A binder for this metal-dependent hydrolase from Bacteroidota faces a mixed surface: nonpolar side chains to cover, strand edges with backbone groups to pair, and charged residues nearby. All structures and binding outcomes here come from a computational model, and none is measured.

Target sequence: MADLVALAKQTQATVIAMPEVVDWASKQGIEKVHGMNFGKFTFDWGTVRMVPATHSSGLPDGSYGGNPAGFVLEVDGKQIYFAGDTGLTIEMKVLADIYNLDYAILPIGGNYTMDVDDALVATKYFDCDTVIGVHYNTFPVIEIDTKVALDKFKRENKTLLLPEIGETISL

Starting minibinder, the first baseline: QRSSRPLAELRRGPGAVALDFPNGIRVVLFEDLEDEESARAFEALRRALADSDSDVVYLASSPRAVDPRRR

In silico complex, binder last:
């Protein structure tokens, strides 16, 4: 959260988040904020929908951080689901009724979030076969074998992309 | 300005992902702000943003409790 404050101030960017996070960000001196909950809003550049995530939350001071959430972005003709830190949830099925997702950015580290097996189930729920994996191998309890993860997706005729930290890929 | 690029670009940081779209918007998605790795990721991302003409929007999914050292 402190890093979000520094980046947003430096770039004069708009911060979009739950009202509790936005209120905290405003108190930290972030000038441009847009509070949302589980709805959608259309900006000049695209549409953002906030969607449920199954996880705990908290602000840096230990207070309530609002409902945990992910996002669906509709930008420049692409539909991208960013799940956030979440477990597997049946609510992901609703996305298949609303969207034709091009990519899903999913946590795959397990323990606090979906693991690789859960992520494969999730791809069936929201009907998207191309996943970008995040939230893995950054601390001990979320370590995975990336070769095994890639093989599991390949066996299901689905694509798992695992860009390294600092890497850029084309979508 | 007319977009002629068919593809967006994704850059991965620890605890964040940046998406650069052909229409000139950059969306930064924060998922995990737990520790020192997040600080280095944001520094690398800050440098990349300084080199961009893109408008920037930050999406914060949910924060975690402040003390990850209790794992």
């Amino acid at each position: 959260m402190a890093d979000l404050v520094a980046l947003a101030k430096q770039t004069q960017a708009t911060v979009i988040a739950m009202p509790e996070v936005v209120d905290w960000a405003s108190k930290q001196g972030i000038e441009k904020v847009h509070g949302m909950n589980f709805g959608k809003f259309t900006f000049d550049w695209g549409t953002v929908r906030m969607v449920p995530a199954t996880h705990s939350s908290g602000l840096p001071d230990g207070s309530y951080g609002g409902n945990p959430a992910g996002f669906v972005l509709e930008v420049d003709g692409k539909q991208i689901y960013f799940a956030g830190d979440t477990g597997l949830t049946i609510e992901m099925k609703v996305l298949a009724d609303i969207y034709n997702l091009d990519y899903a950015i999913l946590p795959i580290g397990g323990n606090y979030t979906m693991d690789v097996d859960d992520a494969l189930v999730a791809t069936k729920y929201f009907d998207c076969d191309t996943v970008i994996g995040v939230h893995y191998n950054t601390f001990p309890v979320i370590e995975i074998d990336t070769k095994v993860a890639l093989d599991k997706f390949k066996r299901e005729n689905k694509t798992l992309l695992l860009p390294e930290i600092g890497e850029t890929i084309s979508l | 300005q007319r977009s002629s690029r068919p593809l967006a670009e994704l850059r991965r940081g620890p605890g964040a992902v940046a998406l650069d779209f052909p229409n000139g918007i950059r969306v930064v998605l924060f998922e995990d702000l737990e520790d020192e790795e997040s600080a280095r990721a944001f520094e690398a991302l800050r440098r990349a943003l300084a080199d961009s003409d893109s408008d920037v929007v930050y999406l914060a999914s949910s924060p975690r409790a402040v003390d990850p050292r209790r794992r």

What does L29R+S62A+R71I do, where binder Leu29 rests on target Phe82, Ser62 grazes Ser56 and Ser57, and Arg71 grazes Tyr112?

Prediction: The modelled interaction is about the same, so the baseline stays. Arg29 keeps target Phe82, adds Phe71 and hydrogen-bonds to the Ala69 backbone. Ala62 pairs backbones with target Gly58, while Ile71 has no lasting partner.

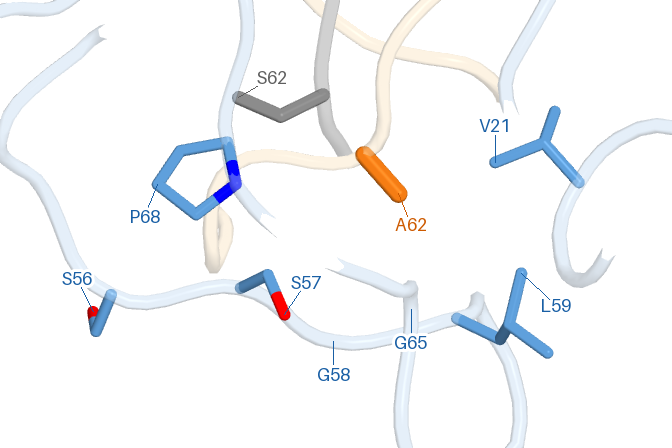
S62A near target Ser56, Ser57 and Gly58, with the old side chain gray, the new one orange and target residues blue. The close-ups each come from a single predicted structure, whose polar contacts are dashed; the text counts only contacts that most of the models share.

What about A60L, where binder Ala60 pairs backbones with target Ile16?

Prediction: The modelled interaction gets stronger, and this mutant becomes the baseline. Leu60 keeps the pairing and reaches target Val15 and Val21, probably burying nonpolar surface that alanine is too short to cover.

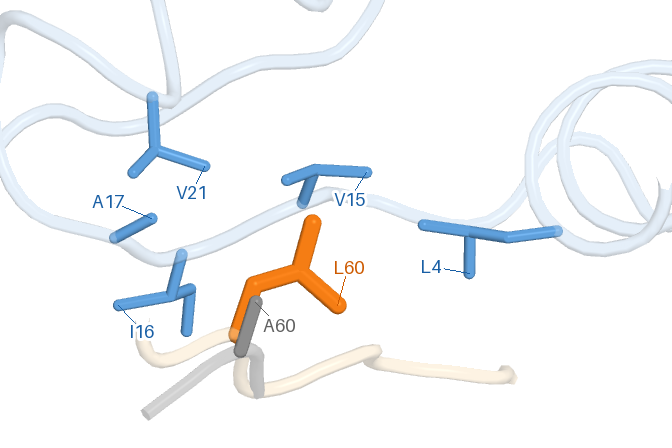
A60L beside target Val15, Ile16 and Val21.

Binder Phe21 touches target Val75, Asp76 and Ile80, and Phe30 touches Leu4. How does F21I+F30Y fare?

Prediction: It is less likely to bind, by the model, and is dropped. Tyr30 keeps target Leu4, but Ile21 trades Asp76 and Ile80 for Leu171, and the binder shifts. Losing the broad ring may matter, though neither change is tested alone.

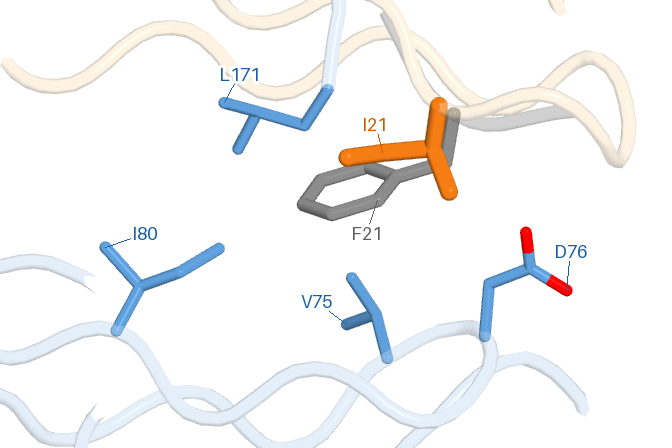
F21I among target Val75, Asp76, Ile80 and Leu171.

What follows from E9N+P68A, given that binder Glu9 contacts target Thr168 and Pro68 contacts Phe139?

Prediction: Modelled binding holds level, leaving the baseline in place. Asn9 keeps target Thr168 and hydrogen-bonds to Ser170, while Ala68 lets go of Phe139. Gain and loss may cancel.

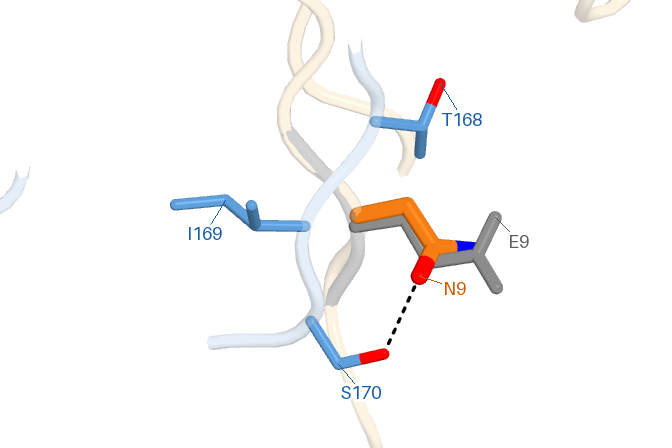
E9N beside target Thr168 and Ser170.

Binder Leu10 sits among target Ile105, Ile132, Ile169 and Leu171, pairing backbones with Ile169. What does L10R do?

Prediction: The modelled interaction gets weaker, and leucine stays. Arg10 forms a salt bridge with target Glu143 as the binder moves and the first strand's pairing with Ile169 and Leu171 breaks. The nonpolar pocket probably cannot accommodate a charge.

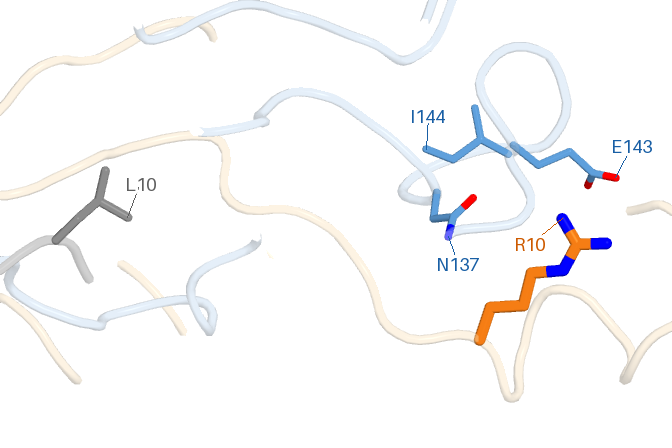
L10R near target Asn137 and Glu143, with the old binder laid onto the new pose.

What happens with L7N, in a binder loop where Leu7 lies against target Ser170 and Leu171?

Prediction: The model sees little difference, and the baseline stands. Asn7 only skims those residues and target Lys78, suggesting that this side-chain packing contributes little.

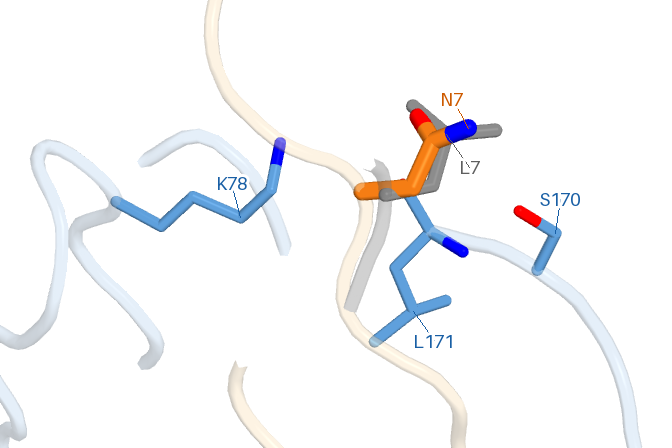
L7N near target Lys78, Ser170 and Leu171.

And L49N, in the binder's helix, where Leu49 meets target Thr11?

Prediction: Binding is about as likely, by the model, and the change is not kept. Asn49 has no stable target partner, so the old contact appears dispensable.

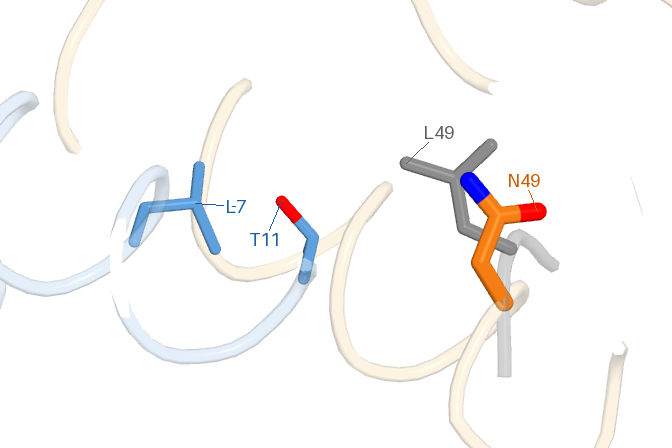
L49N near target Leu7 and Thr11.

How does L10I+V66K compare, with binder Leu10 in its nonpolar pocket and Val66 against target Tyr112?

Prediction: The modelled interaction weakens, so both are discarded. Ile10 keeps its backbone pairing but stops packing against target Ile105 and Ile169, and Lys66 leaves Tyr112. Either loss could be responsible.

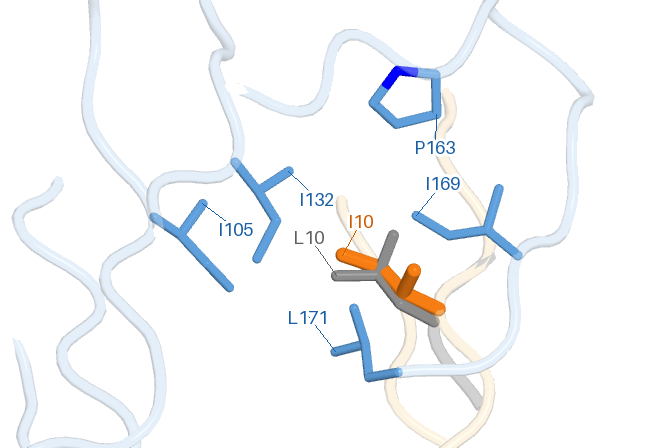
L10I among target Ile105, Ile132, Ile169 and Leu171.

Binder Arg12 hydrogen-bonds to target Tyr136, Ile25 touches Trp45, and Pro63 meets His55 and Asp85. What comes of R12H+I25L+P63L?

Prediction: By the model, this mutant is less likely to bind, and it is set aside. His12 keeps its bonds to the target backbone but loses Tyr136. Leu25 adds target Val75, and Leu63 moves to Met1, Val21, Trp24 and Pro60. The lost tyrosine bond is one plausible cause among several.

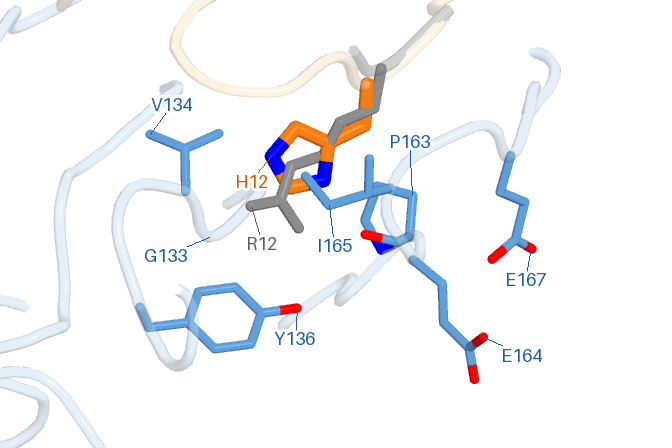
R12H near target Val134, Tyr136, Pro163 and Ile165.

What about L10R+I25E, replacing the binder's pocket leucine and the isoleucine against target Trp45?

Prediction: A weaker modelled interaction leaves the baseline unchanged. The binder shifts, with Arg10 bonding to the backbone of target Ile144 and Glu25 still against Trp45. Since L10R alone is unfavorable, the glutamate's effect is unclear.

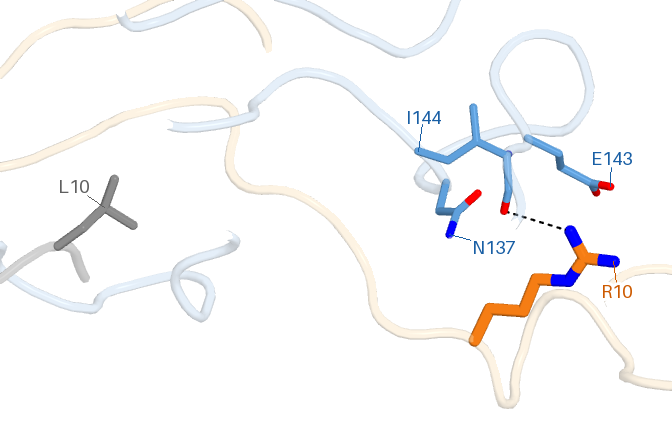
L10R near target Glu143 and Ile144, with the old binder overlaid on the new pose.

Binder Val17, on the second strand, only brushes target Ile105 and Val134. What does V17I bring?

Prediction: Modelled strength barely moves, and valine stays. The larger Ile17 packs against both residues, but binder Arg12 loses target Tyr136, perhaps offsetting the gain.

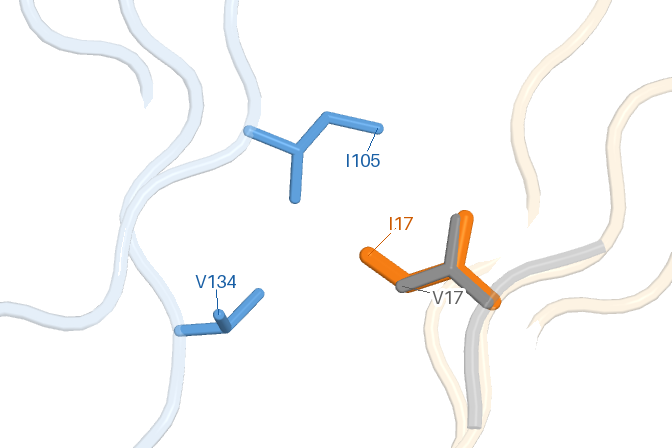
V17I beside target Ile105 and Val134.

How does L10Q+E37Q fare, when binder Leu10 fills the pocket and helical Glu37 has no lasting target contact?

Prediction: Binding becomes less likely in the model, and neither change is kept. The binder repositions, leaving Gln10 loosely near target Asn137 and Glu143, while Gln37 remains free. As with arginine, a polar group probably suits the pocket poorly.

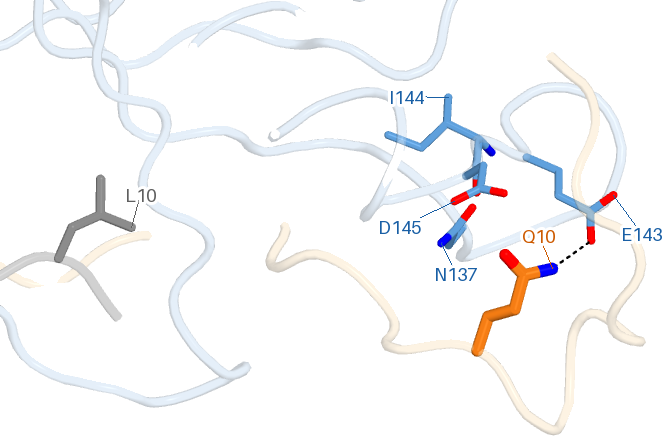
L10Q near target Asn137 and Glu143, with the old binder overlaid on the new pose.

What does L10I do alone, where binder Leu10 contacts target Ile105, Ile132, Ile169 and Leu171?

Prediction: The modelled interaction gets weaker, so Leu10 remains. Ile10 again loses packing against target Ile105 and Ile169. Isoleucine is similarly nonpolar but branches closer to the backbone, so shape seems to matter too.

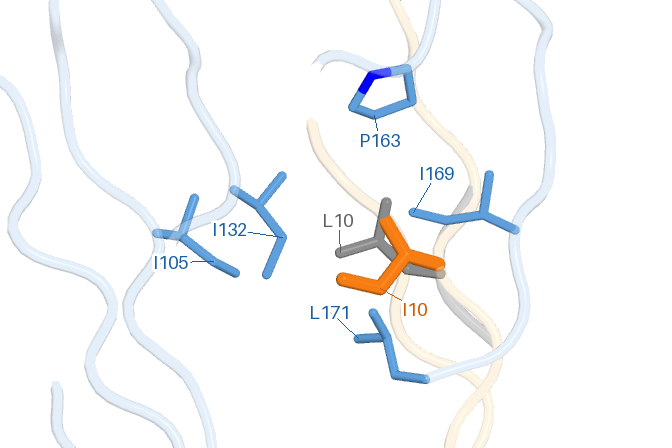
L10I with target Ile105, Ile132 and Ile169.

In the binder's loops, Pro14 touches target Ile165, Pro63 touches His55 and Asp85, and Asp67 has no regular partner. What follows from P14A+P63G+D67A?

Prediction: This mutant is more likely to bind, by the model, and becomes the baseline. Ala14 only grazes target Ile165, Gly63 skims Val21 and the Ser57 to Pro60 loop, and Ala67 settles against Pro60. A more flexible, less acidic tail may fit better, but no single change can be credited.

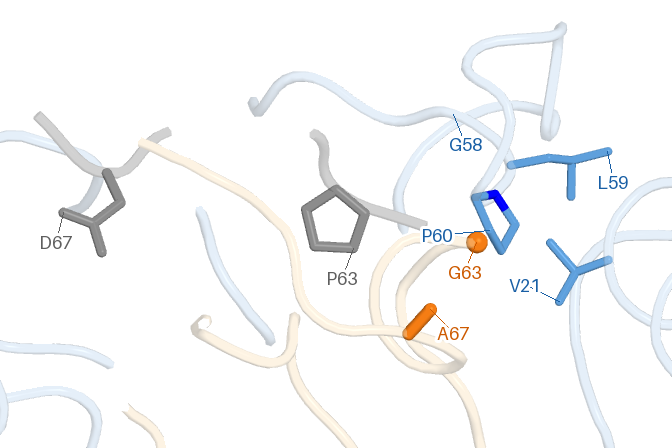
P63G+D67A near target Val21, Gly58 and Pro60, with the old binder laid onto the new pose.

What about P6L+S61V, where binder Pro6 has no stable target contact and Ser61 pairs backbones with target Ala69?

Prediction: The interaction weakens in the model, and the baseline holds. The binder shifts, with Leu6 reaching target Ser170 and Leu171. Val61 contacts target Leu4 and Val21 and pairs with Ile16 in place of Ala69. The rearrangement may cost more than the new packing returns.

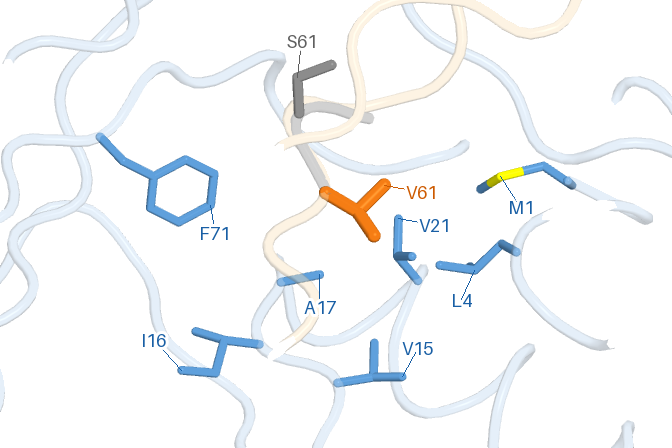
S61V near target Leu4, Ile16 and Val21.

Binder Arg11 brushes target Glu167 and Thr168, and Leu19 rests on Ile80. What does R11K+L19V do?

Prediction: The modelled interaction gets stronger, and both changes join the baseline. Lys11 is as loosely engaged as arginine, while Val19 leaves target Ile80 and grazes Leu171. These contacts do not explain the gain, though elsewhere binder Phe21 reaches target Leu73 and binder Asp51 hydrogen-bonds to target Gln10.

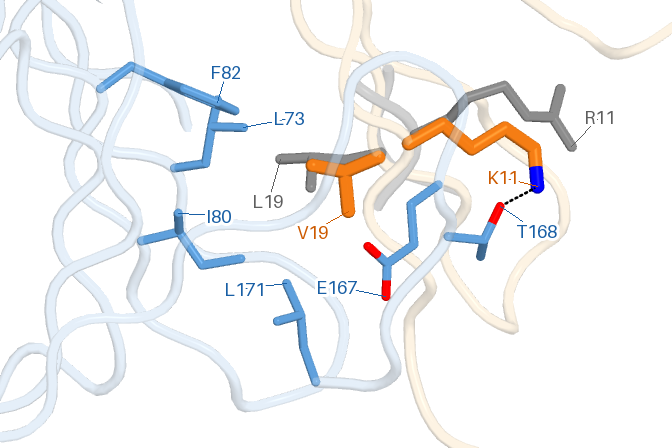
R11K+L19V near target Ile80, Glu167, Thr168 and Leu171.

The best design carries R11K+P14A+L19V+A60L+P63G+D67A and is far more likely to bind than the starting design, by the model.

Final sequence: QRSSRPLAELKRGAGAVAVDFPNGIRVVLFEDLEDEESARAFEALRRALADSDSDVVYLLSSGRAVAPRRR

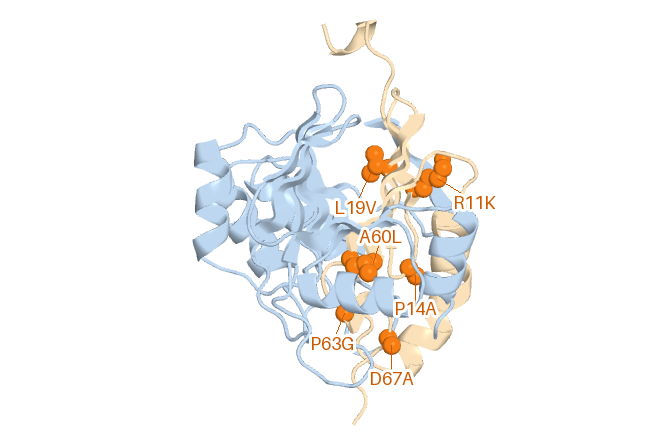
The final complex, with the target pale blue, the binder pale orange and side chains that differ from the start as orange spheres.

The predictions favor a binder that pairs with two target strand edges and covers the nonpolar surface beside them. Along target Gly166 to Leu171, binder position 10 does best with leucine, and Arg12 offers a long hydrogen-bond donor to target Tyr136. Along target Thr14 to Ile16, binder Tyr58, never varied, packs broadly, and position 60 prefers leucine to alanine. Between these edges, the binder's aromatic Phe21 and aliphatic Ile25 and Val27 cover target Trp45, Leu73, Val75 and Ile80.

Small residues at binder positions 14, 63 and 67 are favored as a group, as is Lys11 with Val19, while positions 7 and 49 tolerate asparagine. The predictions argue most clearly against charged, polar or beta-branched residues at binder position 10. Less certainly, because those changes come in combination, they also argue against giving up Arg12, Phe21 or Ser61.